# Mutating an antibody Fv against UPF0250 protein IL0958

The binder covered a patch of UPF0250 protein IL0958, from Idiomarina loihiensis, that ran from two helices across a short acidic loop and onto neighbouring strands. Aspartates and glutamates dotted this surface, among arginines, tyrosines and a few aliphatic side chains.

Target sequence: MQKTRFDELVDFPCHFTFKVMGVASDSLPDQVVEVLQEHAPGDYSPSVKPSSKGNYHSISVAVRVESQQHIEILYRSLSDIEDVRYVL

Starting Fv: VH: QVQLVQSGAEVKKPGASVKVSCKASGYSLLVNSMHWVRQAPGQGLEWMGRIRFYDGSTKYAPRLQDRVTMTRDTSTSTVYMELSSLRSEDTAVYYCARREFRSLGYWGQGTTVTVSS VL: DVVMTQSPLSLPVTLGQPASISCKSSQSLLDEFGRNLLNWFQQRPGQSPRRLIYWAYILDSGVPDRFSGSGSGTDFTLKISRVEAEDVGVYYCMQSLQLPLTFGQGTRLEIK

Predicted complex (target, then binder):
Amino acid sequence: MQKTRFDELVDFPCHFTFKVMGVASDSLPDQVVEVLQEHAPGDYSPSVKPSSKGNYHSISVAVRVESQQHIEILYRSLSDIEDVRYVL
Amino acid sequence: QVQLVQSGAEVKKPGASVKVSCKASGYSLLVNSMHWVRQAPGQGLEWMGRIRFYDGSTKYAPRLQDRVTMTRDTSTSTVYMELSSLRSEDTAVYYCARREFRSLGYWGQGTTVTVSS
Amino acid sequence: DVVMTQSPLSLPVTLGQPASISCKSSQSLLDEFGRNLLNWFQQRPGQSPRRLIYWAYILDSGVPDRFSGSGSGTDFTLKISRVEAEDVGVYYCMQSLQLPLTFGQGTRLEIK
């Protein structure tokens, strides 16, 4: 699923919050940050919330993005993490 | 650009083992997993298992778990699949395939393994 | 294990005509986020499989738009709107909801 034409509605650079839904794992937030460092180097403090049943974690992280293509690269790369089930 | 390059064809006798390699380029090793799929001559595709680059953890098809071992070498961006106690029905093309979008997005060129007496 | 059943297994088509391939799963492929985890692959003679479609209907990069996917739950369809000579090969569906990953038997598409 690709994002809509977000670049028509906002000025870049801007902060975009990704919500990453994945299998609960101690290493998942670190894997998310590693993807971010590859494509958007910076200081990150992801917030982690368990799902209602505890089987999944929701990881939210704000990322400074330079363009719609930058958002799309991040979306694809975060979705490539094996334990990730969905990225918003 | 992701590329998966596999080792060359092998001819083995029943009871031997084979180890096939799959070298990845353009690929982040820490967050990705590699799957192995085989195809007997004239037949369909059979999933064999997967290995996660991050920690080397594996999941194998129940039919093969007693005979298959997958390993990785992060320094060379390479995964290995070893199948032991070979039988004639193990004659197949063996593919590595990289996970992407909870699917198999990139495939190696295949390695033909022939098991004959 | 999730059983995947394709039909037809052999599909002779006339160049320029549409083609349709059915894939049925033994259980729903809908995940907790509303995605159908059904994939389509093309294997041309002598080549590795190539992904055409993921999540039932999303075309992979570089795949011609004459290919489309549809369906939901347990019933899925791959369509080629106008078959070309380069489309000859075997087509496989695969579920990726759970391990083991499982494939349909394959559909051989040939030009008659």

Every structure and binding effect described here was predicted by computation, not measured. Binder residues are labelled heavy or light, and numbering is sequential along each chain. Each step mutated the incumbent, the best design up to that point, and was compared with it.

## 1. Heavy E100Q and F101M

Heavy E100Q and F101M, both in CDR-H3, left predicted binding about the same and were not kept. Heavy E100 had formed a salt bridge with target R76, whereas the neutral glutamine rested against target D80. The methionine retained the phenylalanine's contact with target R76 but not S79. New CDR-H1 contacts with target E34, E38 and H39 may have offset the losses.

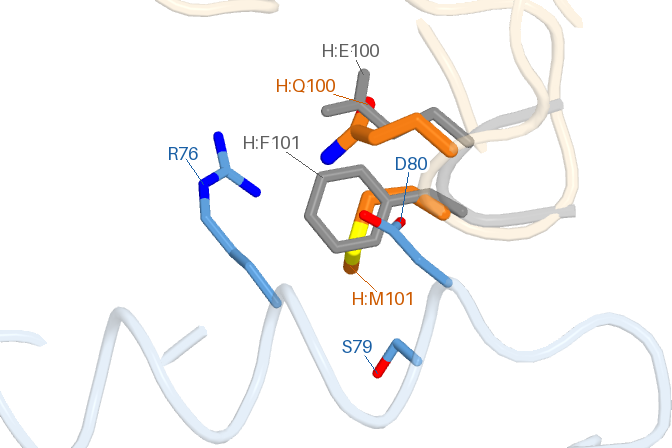
Heavy E100Q and F101M by target R76, S79 and D80, with old side chains gray, new ones orange and target residues blue. The close-ups each come from a single predicted structure, whose polar contacts are dashed; the discussion ignores those that don't recur across predictions.

## 2. Heavy V31T and R52K

With heavy V31T in CDR-H1 and R52K in CDR-H2, the modelled interaction hardly changed, so the incumbent stayed. The threonine still lay against target Q31 and V35, trading contact with I81 for a backbone hydrogen bond to E82. Heavy R52 had paired with target E82 and D83. Lysine, with its more compact charged group, bridged only to D83 while leaning on E82.

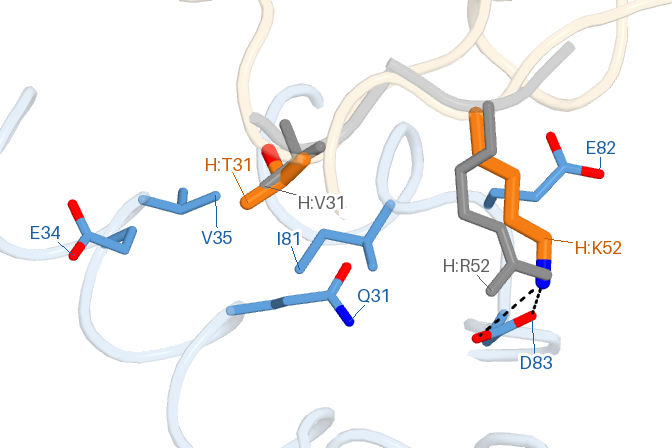
Heavy V31T and R52K with target Q31, V35, I81, E82 and D83.

## 3. Heavy R50K and E100Y, light E32W

Heavy R50K and E100Y with light E32W were predicted to weaken binding and were dropped. The original heavy residues had formed salt bridges with target E82 and R76 respectively, and light E32 had hydrogen-bonded to target Y56. Bulky aromatics may have fitted these polar sites poorly, but the complex was too uncertain to show new contacts.

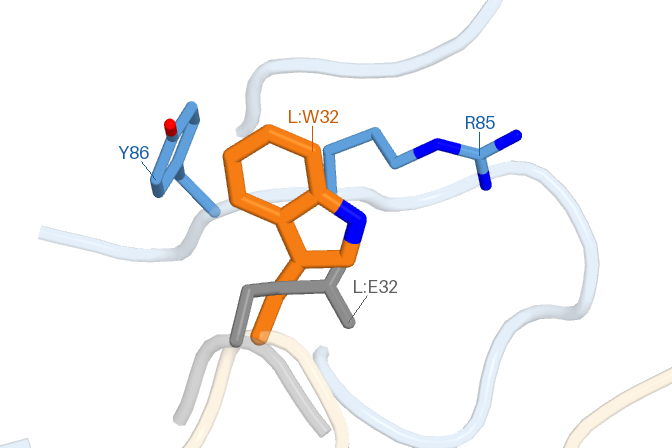
Light E32W near target R85 and Y86, with the old binder overlaid on the new pose.

## 4. Heavy S33H, light R35V

Heavy S33H plus light R35V made the modelled interaction much weaker, and both were discarded. The small serine had hydrogen-bonded to target E82, and the CDR-L1 arginine to the backbone of target R85. Histidine needs more room, and valine's side chain cannot donate a hydrogen bond. Either could have been responsible, and no reliable pose emerged.

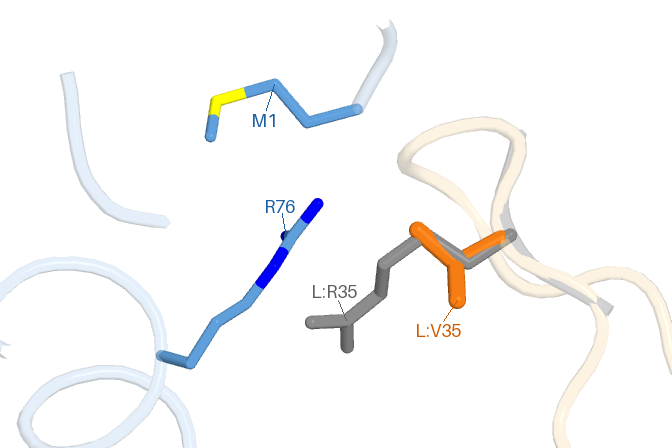
Light R35V with target M1 and R76, the old binder superimposed on the new pose.

## 5. Heavy R50K and E100Q

Pairing heavy R50K with E100Q made no real difference to predicted binding, and neither was adopted. In CDR-H2, the lysine preserved the salt bridge to target E82 without arginine's packing, while the glutamine gave up target R76 and only grazed D80. CDR-H1 gained hydrogen bonds to target D80 and E82, perhaps compensating for contacts lost by heavy F101 and light R35.

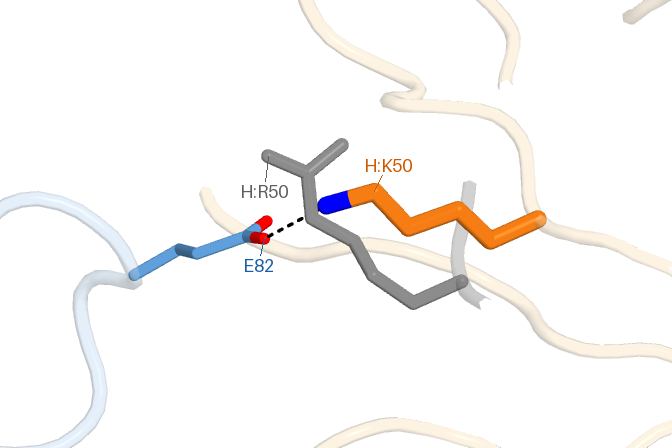
Heavy R50K beside target E82.

## 6. Heavy V31T, R52K and E100N

After heavy V31T, R52K and E100N, the modelled interaction got weaker and the incumbent stood. The first two had been neutral in step 2, which pointed to heavy E100N in this background. Asparagine is short and uncharged, so it could not reproduce the salt bridge to target R76. Whether it found another partner was unclear, as the binder could not be placed reliably.

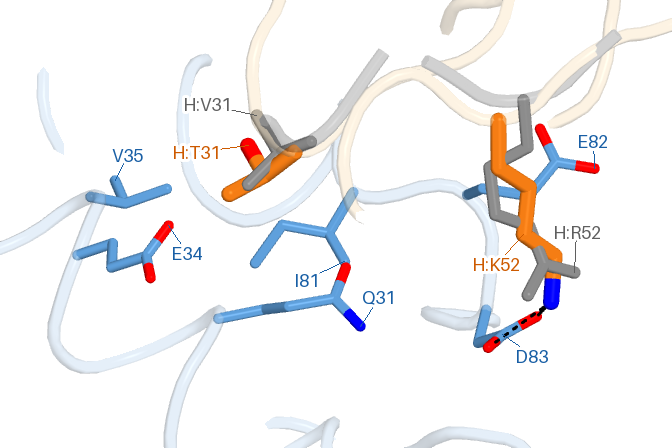
Heavy V31T and R52K among target Q31, E34, V35, E82 and D83.

## 7. Heavy R52K and E100Q

Together, heavy R52K and E100Q were predicted to weaken binding and were set aside. Each had appeared in a neutral pair before. Disturbing the salt bridges to target E82 and D83 along with that to R76 may have been more than this incumbent could absorb, though there was no trustworthy structure to confirm it.

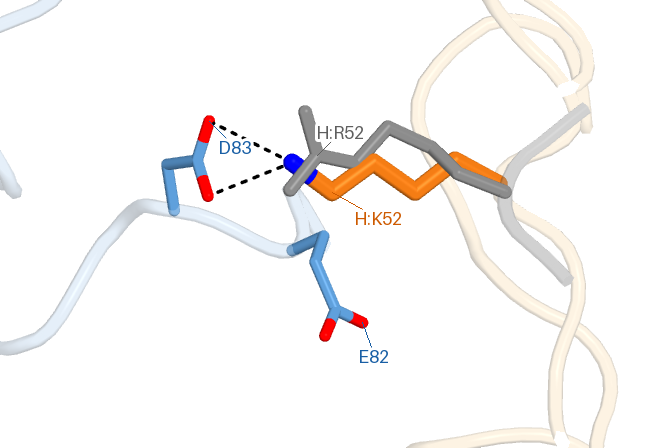
Heavy R52K next to target E82 and D83.

## 8. Heavy R52K and R102F, light E32D

Heavy R52K and R102F with light E32D slightly strengthened the modelled interaction, giving a new incumbent. In CDR-H3, heavy R102 had held its positive charge close to target R85. Phenylalanine kept that contact and added target V84, so relief of charge repulsion was a plausible cause, although it was not tested alone. The lysine behaved as in step 2, and the shorter light D32 preserved the hydrogen bond and packing with target Y56.

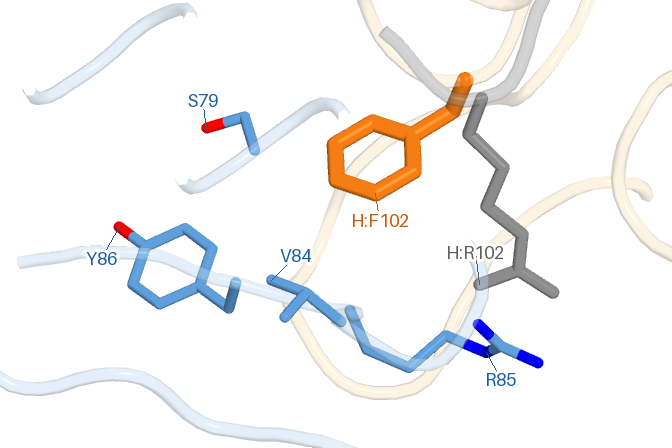
Heavy R102F with target S79, V84, R85 and Y86.

## 9. Heavy L30R, V31T and F101M

Heavy L30R, V31T and F101M were predicted to strengthen binding, and all were carried forward. The CDR-H1 leucine had only brushed target E34, whereas arginine formed a salt bridge with this helix glutamate. The threonine kept target Q31 and V35 but lost I81, and the methionine took over the contact with target R76. Those two mutations had featured in neutral steps, making the new charge pair the likeliest, though unproven, contributor.

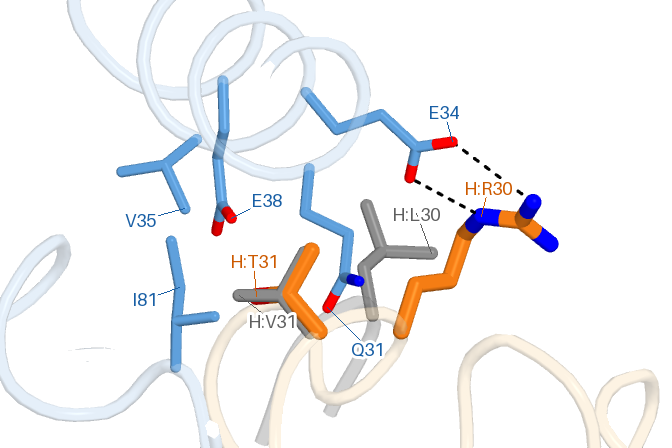
Heavy L30R and V31T with target Q31, E34, V35, E38 and I81.

## 10. Heavy N32T and E100Q

Under heavy N32T and E100Q, predicted binding held level, so the incumbent remained. The threonine kept asparagine's contact with target D80 and added a hydrogen bond to its backbone. Heavy E100 had been attracted to target R76 but also sat near the negative D80. Glutamine, resting on D80, removed both attraction and repulsion, which may have cancelled out.

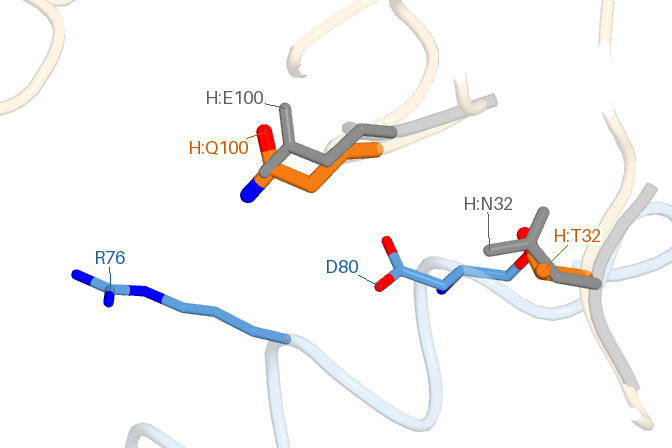
Heavy N32T and E100Q by target R76 and D80.

## 11. Heavy Y27T, Y54Q and R99H

Heavy Y27T, Y54Q and R99H sharply weakened the modelled interaction and were rejected. Heavy R99 had formed a salt bridge with target E82 and hydrogen bonds to the backbone of S79, I81, E82 and V84. A shorter, mostly neutral histidine was unlikely to sustain that network. However, heavy Y54 had also covered target Q31 and E34, and heavy Y27 had made glancing contacts. With no dependable pose, the effects could not be separated.

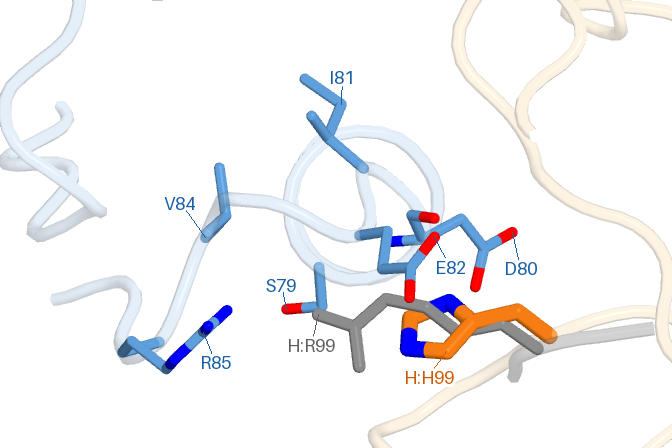
Heavy R99H with target S79, D80, I81, E82, V84 and R85.

## 12. Heavy Y27H and Y54Q, light R35D

With heavy Y27H and Y54Q plus light R35D, predicted binding became far weaker, and none was kept. Light R35 had hydrogen-bonded to the backbone of target R85 and lain against Y86, and aspartate has neither its reach nor its donor groups. Losing the heavy Y54 ring from the helix could also have mattered. Both explanations rested on the old contacts, since the new arrangement was uncertain.

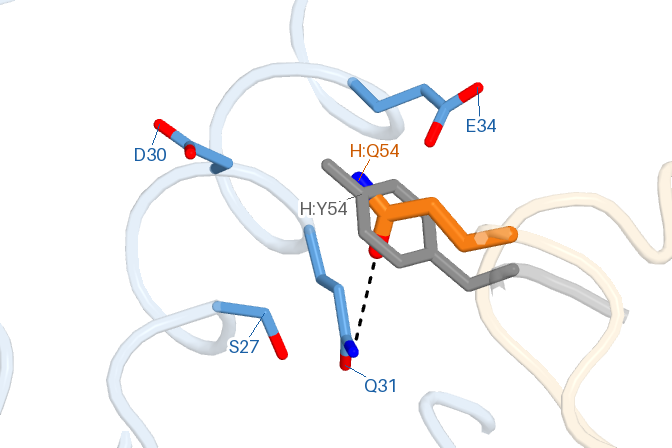
Heavy Y54Q near target S27, D30, Q31 and E34.

## 13. Heavy Y54E and F102W, light F33Q

Heavy Y54E and F102W with light F33Q were predicted to weaken binding greatly and went no further. Light F33 had nestled against target M21, Y56, R85 and Y86, a strand surface probably less suited to glutamine. Heavy Y54E put an acid where tyrosine had touched target E34, and tryptophan may have crowded target S79 and R85. No credible pose was available to check these ideas.

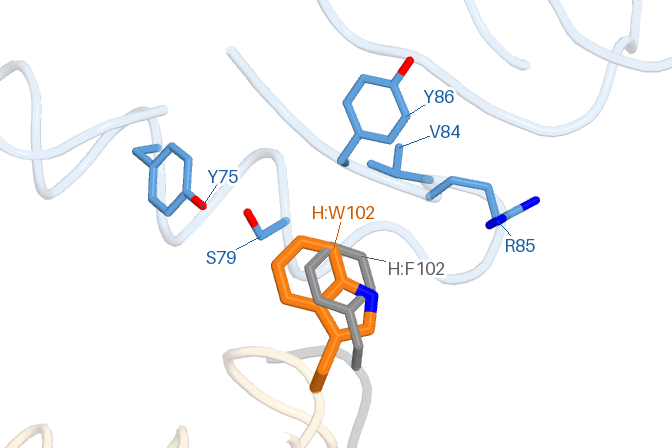
Heavy F102W among target Y75, S79, V84, R85 and Y86.

## 14. Heavy S28G and M34F

Following heavy S28G and M34F, the modelled interaction got stronger, and this design became the incumbent. Glycine kept serine's hydrogen bond to target E38, which used the binder's backbone and needed no side chain. Heavy position 34 made no lasting target contact before or after. Heavy T31 gained contact with target E34, hinting that CDR-H1 had settled differently, but the contacts explained little else.

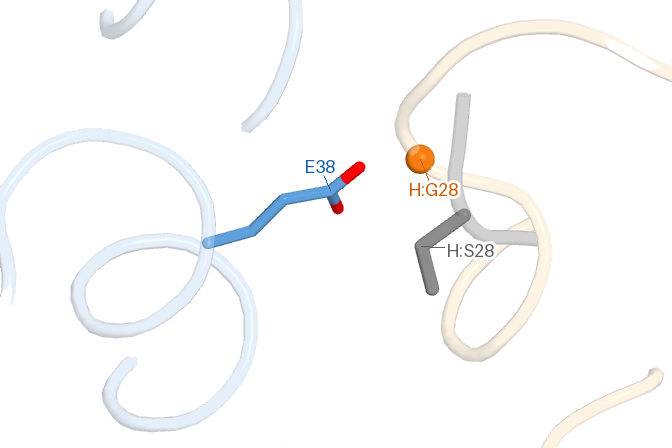
Heavy S28G beside target E38.

## 15. Heavy E100Q and F102L

Heavy E100Q and F102L left the modelled interaction essentially unchanged and were not retained. Glutamine again exchanged the salt bridge to target R76 for contact with D80. Leucine stayed against target R85 but lost the ring's contact with S79, suggesting that a smaller nonpolar side chain could serve here.

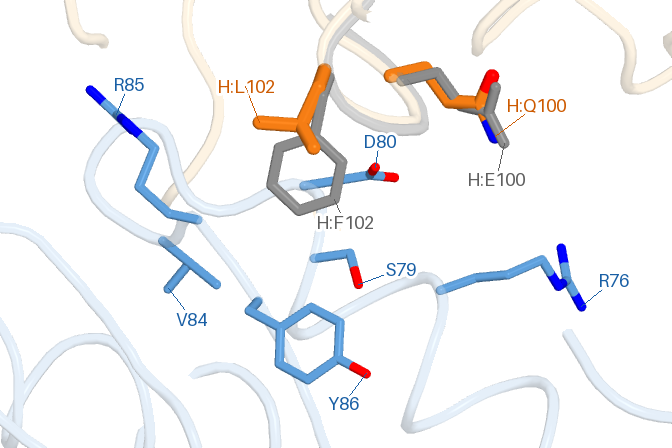
Heavy E100Q and F102L with target R76, S79, D80 and R85.

## 16. Heavy F53A and S57E

Heavy F53A and S57E were predicted to strengthen binding and were adopted. Neither CDR-H2 position touched the target consistently, before or after. Elsewhere, heavy Y54 gained contact with target S27 and heavy R98 a salt bridge to target D80, while heavy R99 lost its hydrogen bond to the backbone of target E82. The benefit was presumably indirect, and the contacts did not establish its cause.

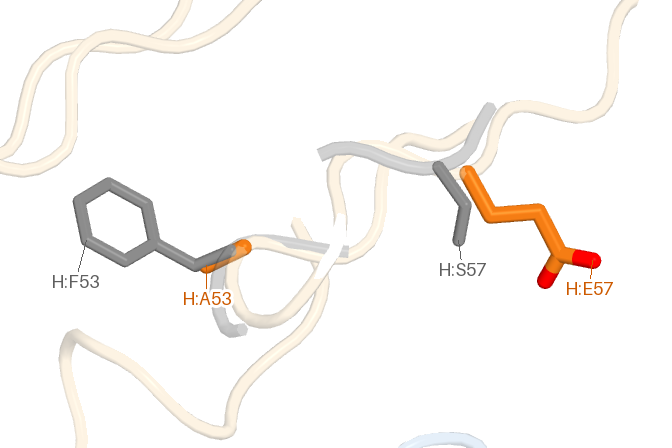
Heavy F53A and S57E, with no target residue near enough to draw.

## What the predictions favor for this target

The design from step 16 was the best overall, with far stronger predicted binding than the start, although its interface was modelled with only moderate confidence. It carried heavy S28G, L30R, V31T, M34F, R52K, F53A, S57E, F101M and R102F, plus light E32D.

Final Fv: VH: QVQLVQSGAEVKKPGASVKVSCKASGYGLRTNSFHWVRQAPGQGLEWMGRIKAYDGETKYAPRLQDRVTMTRDTSTSTVYMELSSLRSEDTAVYYCARREMFSLGYWGQGTTVTVSS VL: DVVMTQSPLSLPVTLGQPASISCKSSQSLLDDFGRNLLNWFQQRPGQSPRRLIYWAYILDSGVPDRFSGSGSGTDFTLKISRVEAEDVGVYYCMQSLQLPLTFGQGTRLEIK

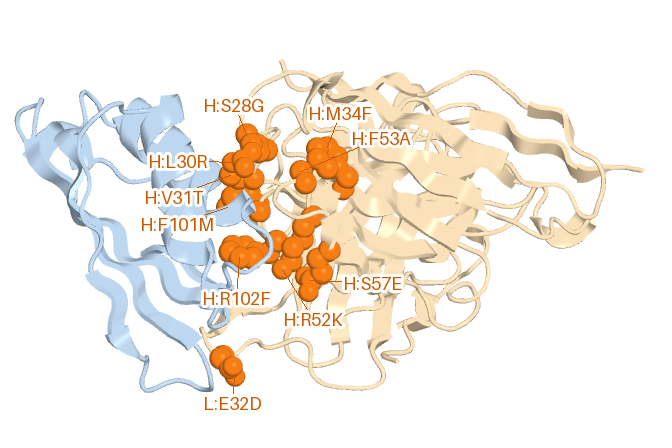
The final complex, with the target pale blue, the binder pale orange and side chains that differ from the start as orange spheres.

The predictions favored positive side chains facing the target's acids: heavy R30 at target E34, heavy R98 at target D80, heavy R50 and R99 at target E82, and heavy K52 at target D83. Heavy R99 also hydrogen-bonded along the target backbone, and the small heavy S33 to target E82. Beside target R85, they favored a nonpolar phenylalanine or leucine at heavy 102. The flanks were held by aromatics, heavy Y54 on the helix and light F33 on the strands, with light R35 reaching the target backbone and an acid at light 32 meeting target Y56.

The predictions argued against a positive charge at heavy 102, and against asparagine or tyrosine at heavy 100, where glutamine was usually tolerated but never part of a gain. The largest predicted losses involved histidine at heavy 33 or 99, glutamine or glutamate in place of the flanking aromatics, tryptophan at heavy 102, or replacement of heavy Y27 or light R35. Those mutations came in groups, so each is a reason for caution without being an established cause.